Engineer: The target is a DUF2922 domain-containing protein from Clostridium: MATTTTIVMSFKDPVEKTFKLSVRDVNPEINEDNINALMDNIVANNVIETEYGALASKEKAEVIVKEVTEVNLV

The starting nanobody, numbered sequentially along its chain, is: QVQLVESGGGLVQVGGSLRLSCVVSGSVSNVIGIGWYRQAPGKRREMVADIYFKDLILYAGSVKGRFTISRDNAKKTSYLQMNNVKPEDTGVYYCRLFTKDSYWGQGTQVTVSS

Computed backbone of the complex, before any changes:
């Protein structure tokens, strides 16, 4: 059984369109404070821009855990 | 116990360059990233640059294109290369380690003179 953890951060751009940023293979012990601080830094410092301007606000964040279990074939 | 020790601060002329170092000692699990923050007199501490995870690098707009953050995992060291410095870059520069909690260094003073 193998697991991987991905965070997906969603932001709104200046025209209210959603921009998603995914980071794969993160430490599974990442917490809400880490994710909030990361997203706050991205918004507050205009780090990422779309064709309509810098990301304007946080929308949501999701943690995706993928689990792979190998099935025996006979 | 974790300690962060900044070095490399000092006096630098406008347009000049300076390289800051942050050495992390001790053992900490679940490190997510490392970054540089600064505080000018009478102002709040602000983000300068962060490295998260493997290679997600974030810069404050005011330093983008002039400063470069890097790290050497073998030496447990983060670097901030400051090029084309401006008077507004003056302040105390702090190293920040992102884990379950935040750890801060004691800071190193950078003074940009004309």
């Amino acid at each position: 059984m193998a697991t991987t953890t991905t965070i997906v951060m969603s932001f709104k751009d200046p025209v209210e369109k959603t921009f998603k940023l995914s980071v794969r293979d993160v430490n599974p012990e990442i917490n809400e404070d880490n994710i909030n601080a990361l997203m706050d830094n991205i918004v507050a410092n205009n780090v990422i821009e779309t064709e309509y301007g810098a990301l304007a606000s946080k929308e949501k964040a999701e943690v995706i855990v993928k689990e792979v279990t190998e099935v025996n074939l006979v | 116990q974790v300690q962060l020790v900044e070095s490399g601060g000092g006096l630098v002329q406008v347009g000049g360059s300076l390289r800051l170092s942050c050495v992390v000692s001790g053992s900490v699990s679940n490190v997510i990233g490392i970054g540089w923050y600064r505080q000018a007199p009478g102002k709040r501490r602000e983000m300068v640059a962060d490295i998260y995870f493997k290679d997600l690098i974030l810069y404050a707009g005011s330093v983008k294109g002039r400063f470069t953050i890097s790290r050497d995992n073998a030496k447990k060291t983060s670097y901030l290369q400051m090029n084309n410095v401006k008077p507004e870059d003056t302040g105390v520069y702090y190293c920040r380690l992102f884990t379950k909690d935040s750890y801060w260094g004691q800071g190193t003073q950078v003074t940009v003179s004309s």

Analyst: All structures and binding effects here are computed predictions, and none is a measurement.

Engineer: In the binder's CDR2, Leu56 rests against the target's Leu38. What does L56F do?

Analyst: It comes out ahead in the prediction and becomes the current lead. Phe56 packs against the target's strand residues Leu21 and Val23 instead, probably because the larger ring reaches that hydrophobic surface more easily. The backbone of the binder's Val31 also gains a hydrogen bond to target Asn27.

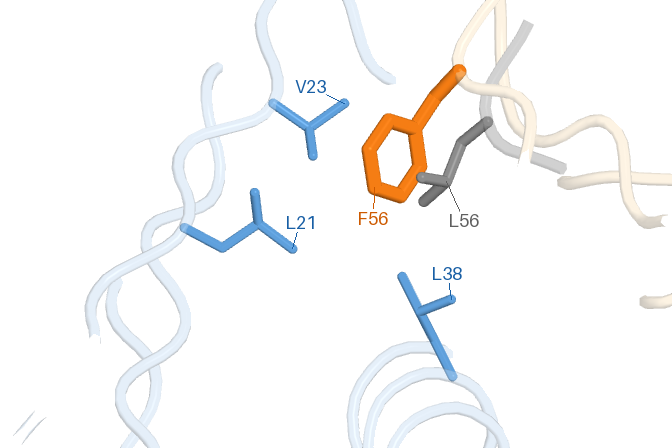
L56F beside target Leu21, Val23 and Leu38, with the old side chain gray, the new one orange and target residues blue. The close-ups each come from a single predicted structure, whose polar contacts are dashed; a bond that most other predictions lack is treated as absent in the text.

Engineer: Binder Ile32, in CDR1, lies against target Asn34, and Leu58, in CDR2, against target Ile42 and Val47. What about I32D with L58F?

Analyst: The pair falls far behind, with no reliable predicted pose. Either a charge at a packing position or a bulkier ring beside Phe56 could be responsible.

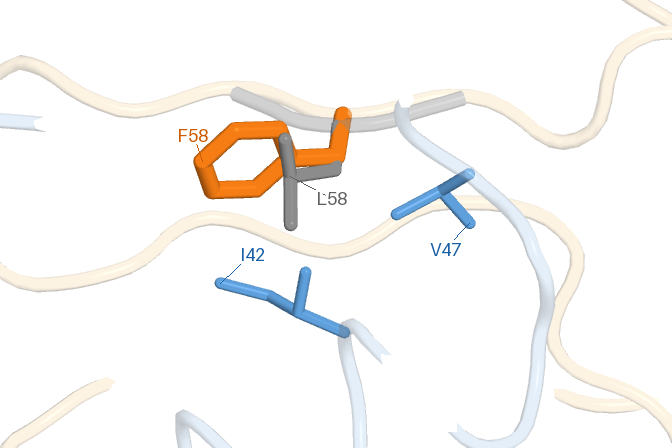
L58F overlaid on the earlier pose, near target Ile42 and Val47.

Engineer: Suppose we combine F56Q and K100S. Phe56 covers target Leu21 and Val23, while Lys100, in CDR3, only grazes target Asn34.

Analyst: That variant comes out behind and docks differently. Gln56 hydrogen-bonds to the backbone of target Asn34 and Leu38 and packs against Ala37 and Leu38, while Ser100 brushes target Leu21. The new polar contacts may not repay the lost hydrophobic packing, though either mutation could matter.

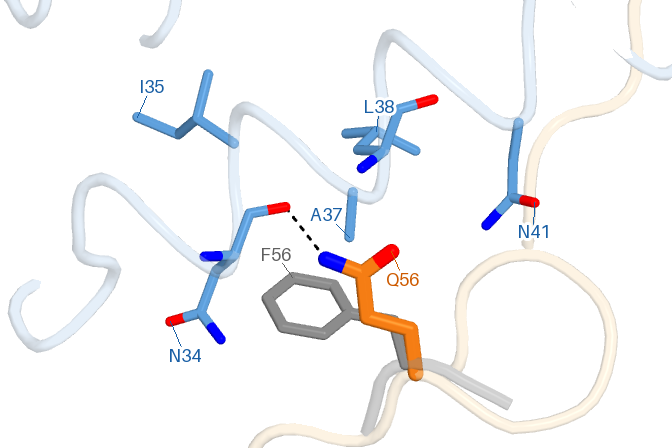
F56Q with target Asn34, Ala37 and Leu38, the old binder overlaid on the new pose.

Engineer: In CDR1, Asn30 hydrogen-bonds to target Asn34, and in CDR3, Phe98 just reaches target Asn41. How do N30D and F98L fare?

Analyst: Together they come out ahead, so the current lead now carries N30D, L56F and F98L. Asp30 hydrogen-bonds to target Asn31, Leu98 still only grazes Asn41, and binder Ile32 gains packing against target Leu38. However, binder Tyr37 and Asp50 lose their hydrogen bonds to Asn41, and Val31 its bond to Asn27. These mixed changes don't clearly explain the gain.

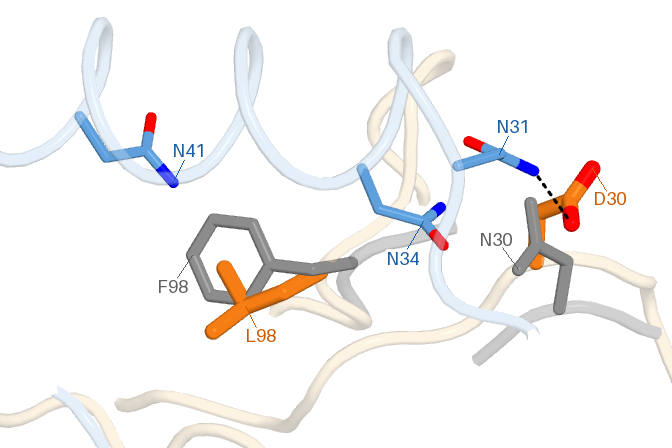
N30D and F98L with target Asn31, Asn34 and Asn41.

Engineer: Phe56 still sits on target Leu21 and Val23. What if F56L restores leucine?

Analyst: The prediction puts it behind. Leu56 makes only glancing contact with those residues, suggesting that in this setting the ring's extra reach is useful.

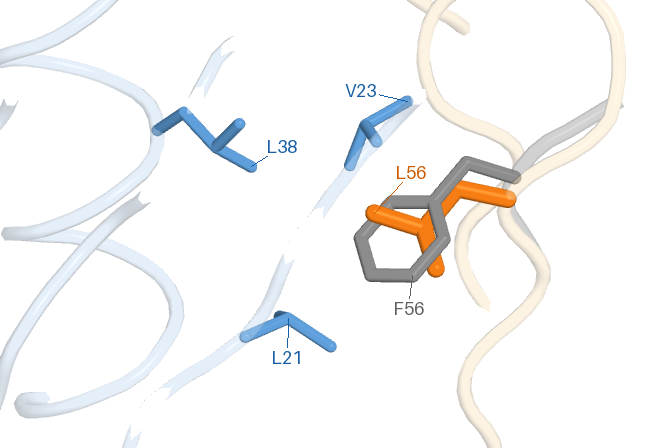
F56L beside target Leu21, Val23 and Leu38.

Engineer: Asp30 hydrogen-bonds to target Asn31, and Lys100 packs against target Asp33, forming a salt bridge. What happens with D30N and K100Y?

Analyst: They come out far behind, and the pose shifts. The backbone of Asn30 bonds to target Asn34. Tyr100 still lies against Asp33 but has no positive charge to pair with it. Losing the salt bridge may contribute, although the two mutations can't be separated.

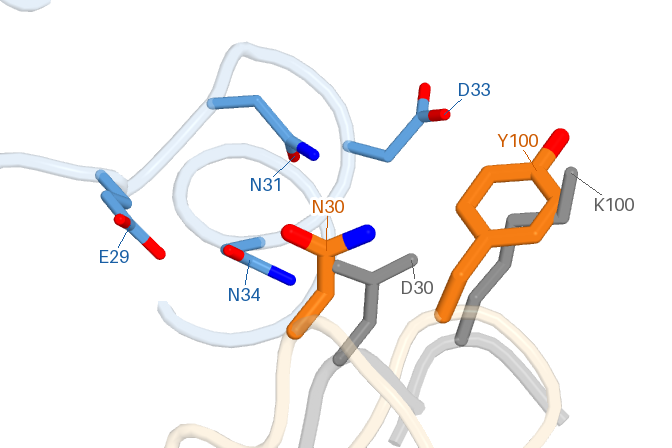
K100Y and D30N with target Asn31, Asp33 and Asn34.

Engineer: And D30N with L58Y? Asp30 has its bond to target Asn31, and Leu58 nestles against target Ile42, Val47 and Ile48.

Analyst: This lands far behind the current lead, and the model can't place the binder with confidence. Tyrosine may crowd the hydrophobic patch that leucine fits, or the change at position 30 may be costly.

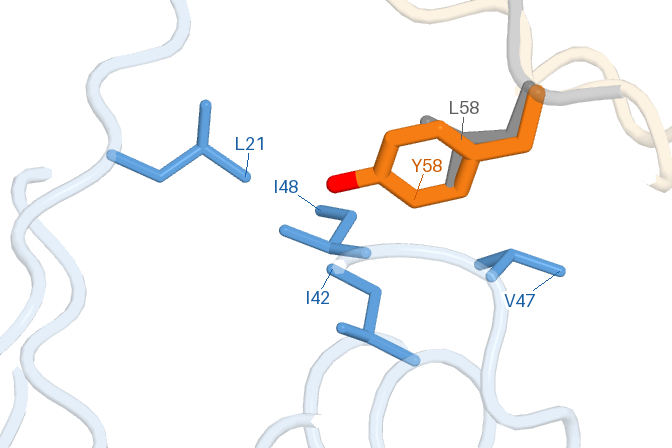
L58Y overlaid on the earlier pose, near target Ile42, Val47 and Ile48.

Engineer: Take Y52I, F53Y and F56W, all in CDR2. Tyr52 packs on target Leu38 and hydrogen-bonds to Asn41. Phe53 sits among target Ile7, Val23, Val26, Ile30 and Leu38, and Phe56 covers Leu21 and Val23.

Analyst: The prediction leaves this variant far behind, without a dependable pose. Isoleucine removes a hydrogen-bonding group, tyrosine brings a hydroxyl into a greasy pocket, and tryptophan adds bulk. Any of these could hurt.

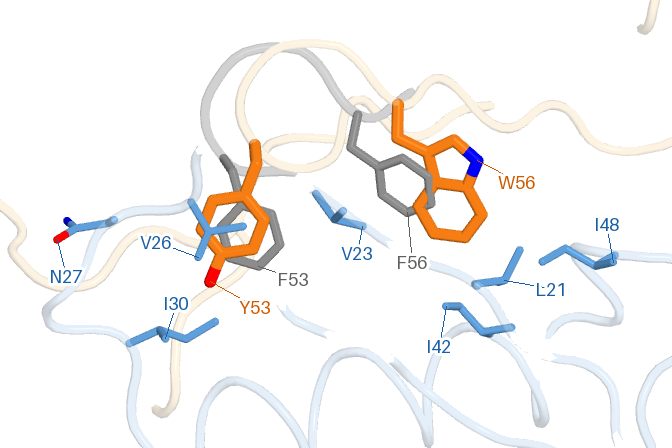
F53Y and F56W with target Leu21, Val23, Val26 and Ile30.

Engineer: What of F53Y, F56Q and L58H? The old residues occupy that same pocket, the target's Leu21 and Val23 surface, and its Ile42, Val47 and Ile48 patch, respectively.

Analyst: The variant comes out about level, so the current lead stays. It docks differently: Tyr53 lies against target Asn41, Asn45 and Val47, Gln56 packs on Asn34 and bonds to its backbone, and His58 meets Asn27, Ile30 and Asn34. The more polar loop seems to find other partners, so this says little about its fit in the original sites.

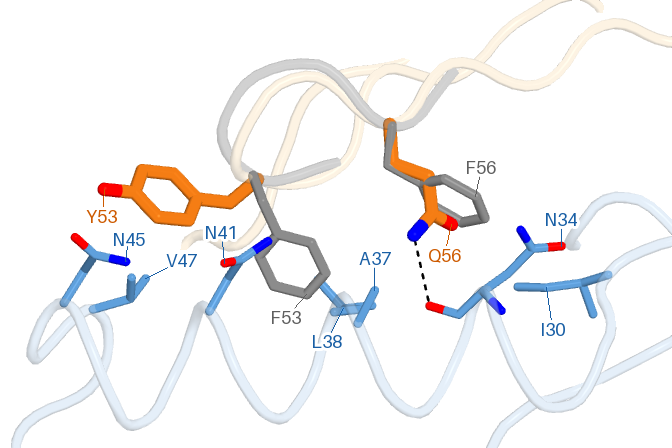
F53Y and F56Q with target Asn34, Asn41, Asn45 and Val47, the old binder overlaid on the new pose.

Engineer: How does L58Y do alone, replacing the leucine against target Ile42, Val47 and Ile48?

Analyst: It comes out far behind, with no trustworthy pose. So in this background the tyrosine is enough to cause a large predicted loss without D30N, perhaps because its ring lacks room while Phe56 is nearby.

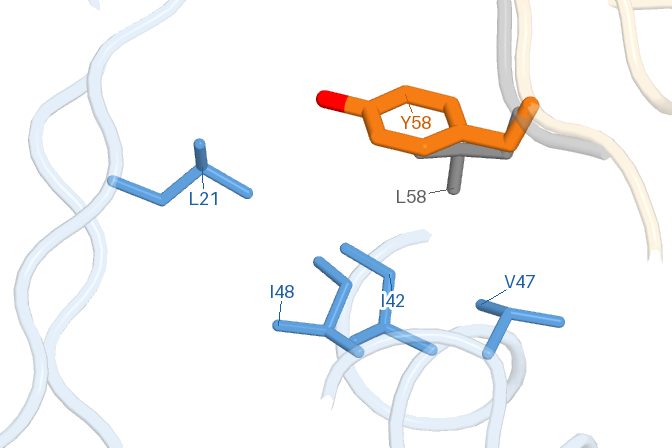
L58Y overlaid on the earlier pose, near target Leu21, Ile42, Val47 and Ile48.

Engineer: Consider D30W, Y52P and L98R. Asp30 bonds to target Asn31, Tyr52 contacts target Leu38 and Asn41, and Leu98 skims Asn41.

Analyst: That combination drops far behind, and its placement is uncertain. Proline lacks tyrosine's aromatic face and hydroxyl and may distort CDR2, but the added bulk at 30 and charge at 98 are also suspects.

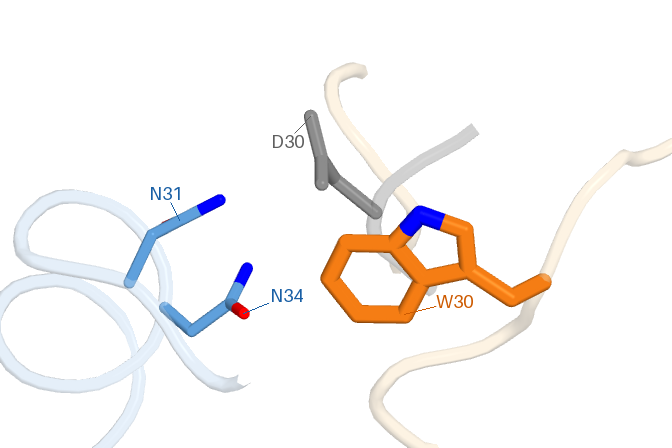
D30W overlaid on the earlier pose, near target Asn31 and Asn34.

Engineer: What does L58W make of leucine's place against target Ile42, Val47 and Ile48?

Analyst: Tryptophan comes out far behind, and no convincing pose emerges. It is largely hydrophobic, so size or shape is the likelier problem, consistent with the other large rings tried here alongside Phe56.

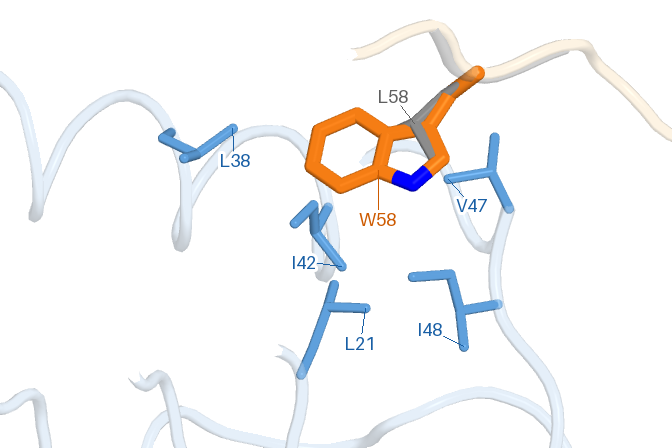
L58W overlaid on the earlier pose, near target Ile42, Val47 and Ile48.

Engineer: Tyr52 lies on the target's helix, packing against Leu38 and hydrogen-bonding to Asn41. How about Y52K?

Analyst: This single mutation puts the variant far behind, with no settled pose. Lysine can donate hydrogen bonds, but its flexible, charged side chain is probably a poor substitute for a flat ring against Leu38.

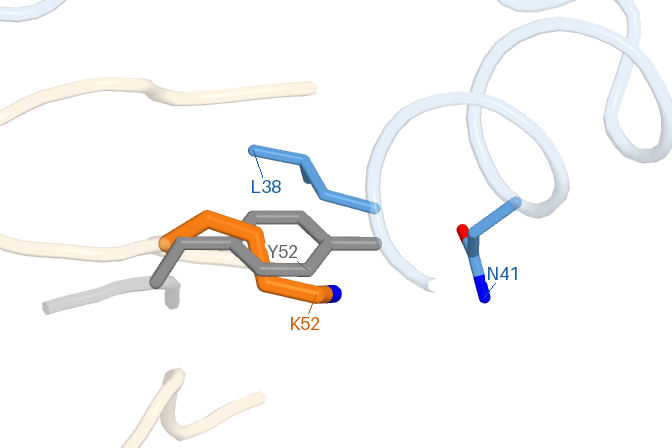
Y52K with target Leu38 and Asn41.

Engineer: Ile32 packs against target Asn34 and Leu38, and Lys100 pairs with target Asp33. Where do I32S and K100H leave us?

Analyst: Behind in the prediction, with a shifted pose. Ser32 only brushes target Leu21 and Val23. His100 hydrogen-bonds to target Ser22, including backbone to backbone, and its backbone bonds to Arg24. Binder Asp30 loses its bond to Asn31. The new bonds apparently don't compensate for the packing and pairing given up.

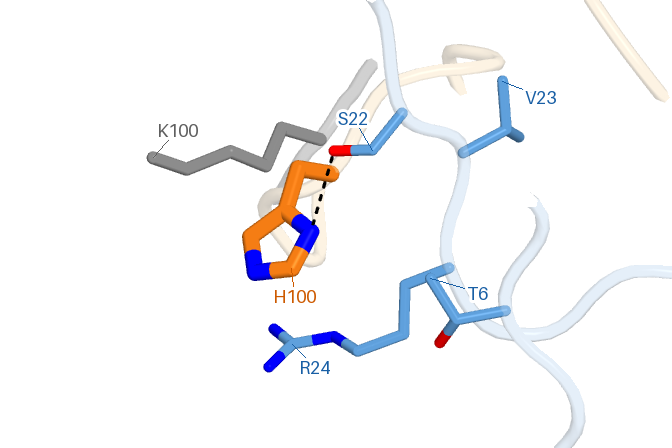
K100H with target Ser22, Val23 and Arg24, the old binder overlaid on the new pose.

Engineer: What about D50L, F56S and R96Y? Asp50, in CDR2, lightly touches target Asn41 and Asn45, Phe56 covers Leu21 and Val23, and Arg96, in CDR3, grazes Asn41.

Analyst: They come out far behind, and the model gives no firm pose. Serine gives up most of the hydrophobic surface at 56, while the other mutations remove charged groups near the target's asparagines. The loss can't be assigned to any one.

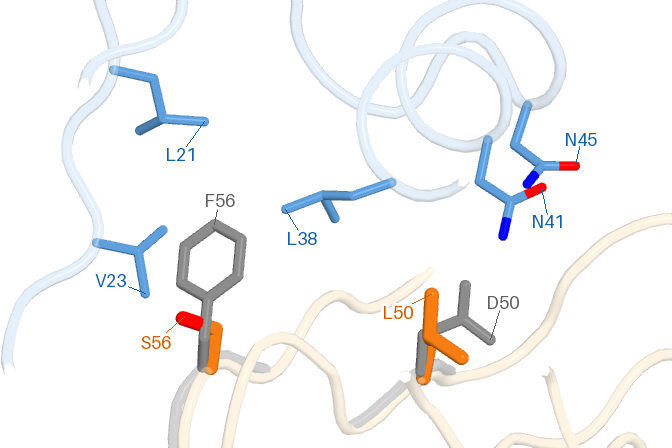
F56S and D50L overlaid on the earlier pose, near target Leu21, Val23, Asn41 and Asn45.

Engineer: Tyr52 contacts target Leu38 and Asn41, and Lys100 forms its salt bridge with target Asp33. How do Y52A and K100R compare?

Analyst: The prediction places them far behind, with the docking unresolved. Arginine keeps the positive charge, so losing the tyrosine seems the likelier cause, in line with Y52K. Arginine's own effect remains unknown.

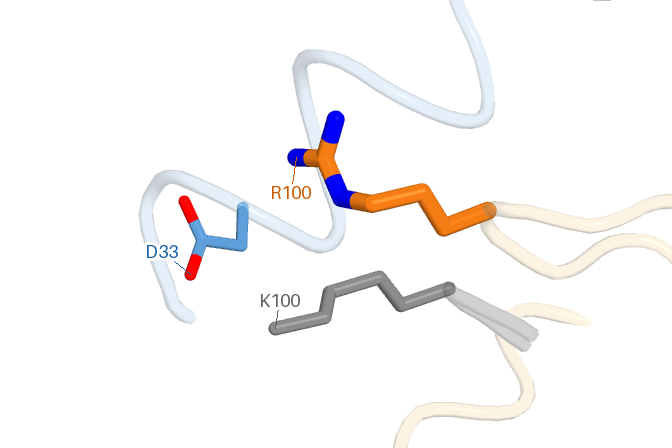
K100R with target Asp33.

Engineer: Suppose V31I, F56L and L58Y go in together. Val31, in CDR1, has no consistent target contact, Phe56 covers target Leu21 and Val23, and Leu58 meets Ile42, Val47 and Ile48.

Analyst: This variant comes out far ahead and becomes the current lead. Leu56 packs against target Leu21 and Tyr58 against Val47 and Ile48, while Ile31 still makes no lasting contact. Binder Tyr37 and Asp50 regain hydrogen bonds to target Asn41, and Tyr37 packs on Asn45. Lost are Asp30's bond to target Asn31, binder Met47's packing on Asn45, and Lys100's salt bridge.

F56L and L58Y each came out behind alone. Perhaps the smaller residue at 56 makes room for the ring at 58, though a contribution from V31I can't be excluded.

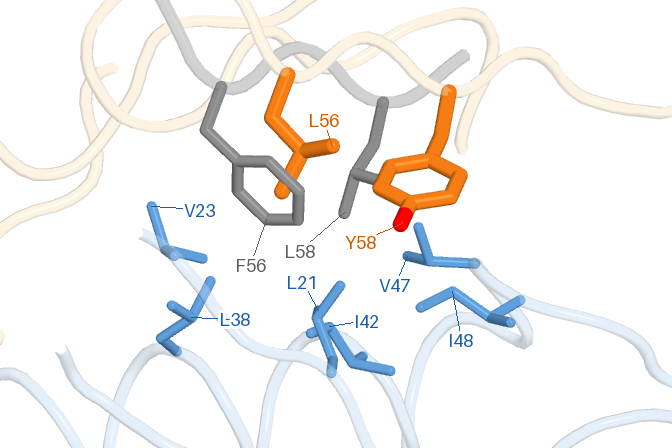
L58Y and F56L with target Leu21, Val23, Val47 and Ile48.

Engineer: Asp30 now just grazes target Asn34, and Ile32 packs against target Asn34 and Leu38. What do D30N and I32H do?

Analyst: They fall far behind, leaving no credible pose. Polar histidine may fit poorly against Leu38. Yet every variant with D30N has come out far behind, always alongside another mutation, so neither can be singled out.

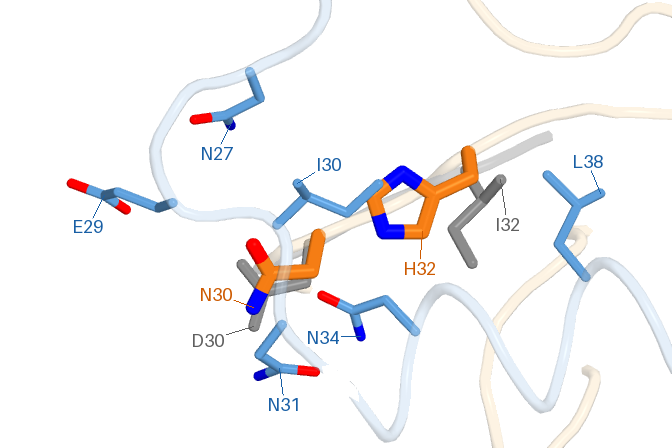
I32H and D30N with target Asn31, Asn34 and Leu38.

Engineer: Which design is best overall?

Analyst: The current lead, carrying N30D, V31I, L58Y and F98L, with position 56 back to leucine. It comes out far ahead of the start in the prediction, with a confidently modelled interface: QVQLVESGGGLVQVGGSLRLSCVVSGSVSDIIGIGWYRQAPGKRREMVADIYFKDLIYYAGSVKGRFTISRDNAKKTSYLQMNNVKPEDTGVYYCRLLTKDSYWGQGTQVTVSS

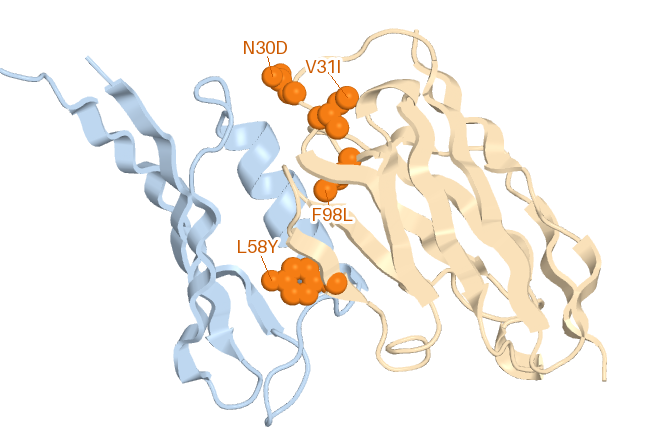
The final complex, with the target pale blue, the binder pale orange and side chains that differ from the start as orange spheres.

Engineer: What does this target want from a binder?

Analyst: The predictions favor a hydrophobic CDR2 with polar partners alongside it. Binder Phe53 fills the pocket of target Ile7, Val23, Val26, Ile30 and Leu38, though it was never changed alone. Tyr52 provides a ring against target Leu38, Ile42 and Val47 and a hydrogen bond to Asn41. Binder Tyr37, in the framework, also bonds to Asn41, as do Asp50 and Arg96. Hydrophobic Ile32 and Leu98 pack against target Leu38. Lys100 stays against Asp33, but the best design does without the salt bridge.

Binder positions 56 and 58 appear best chosen together, with one aromatic and one leucine covering the target's Leu21, Val47 and Ile48. Leu56 with Tyr58 does best, in the company of Ile31. The predictions argue against large rings at both positions and against replacing Tyr52. More tentatively, since those mutations never came alone, they disfavor polar residues at 32 and giving up Asp30.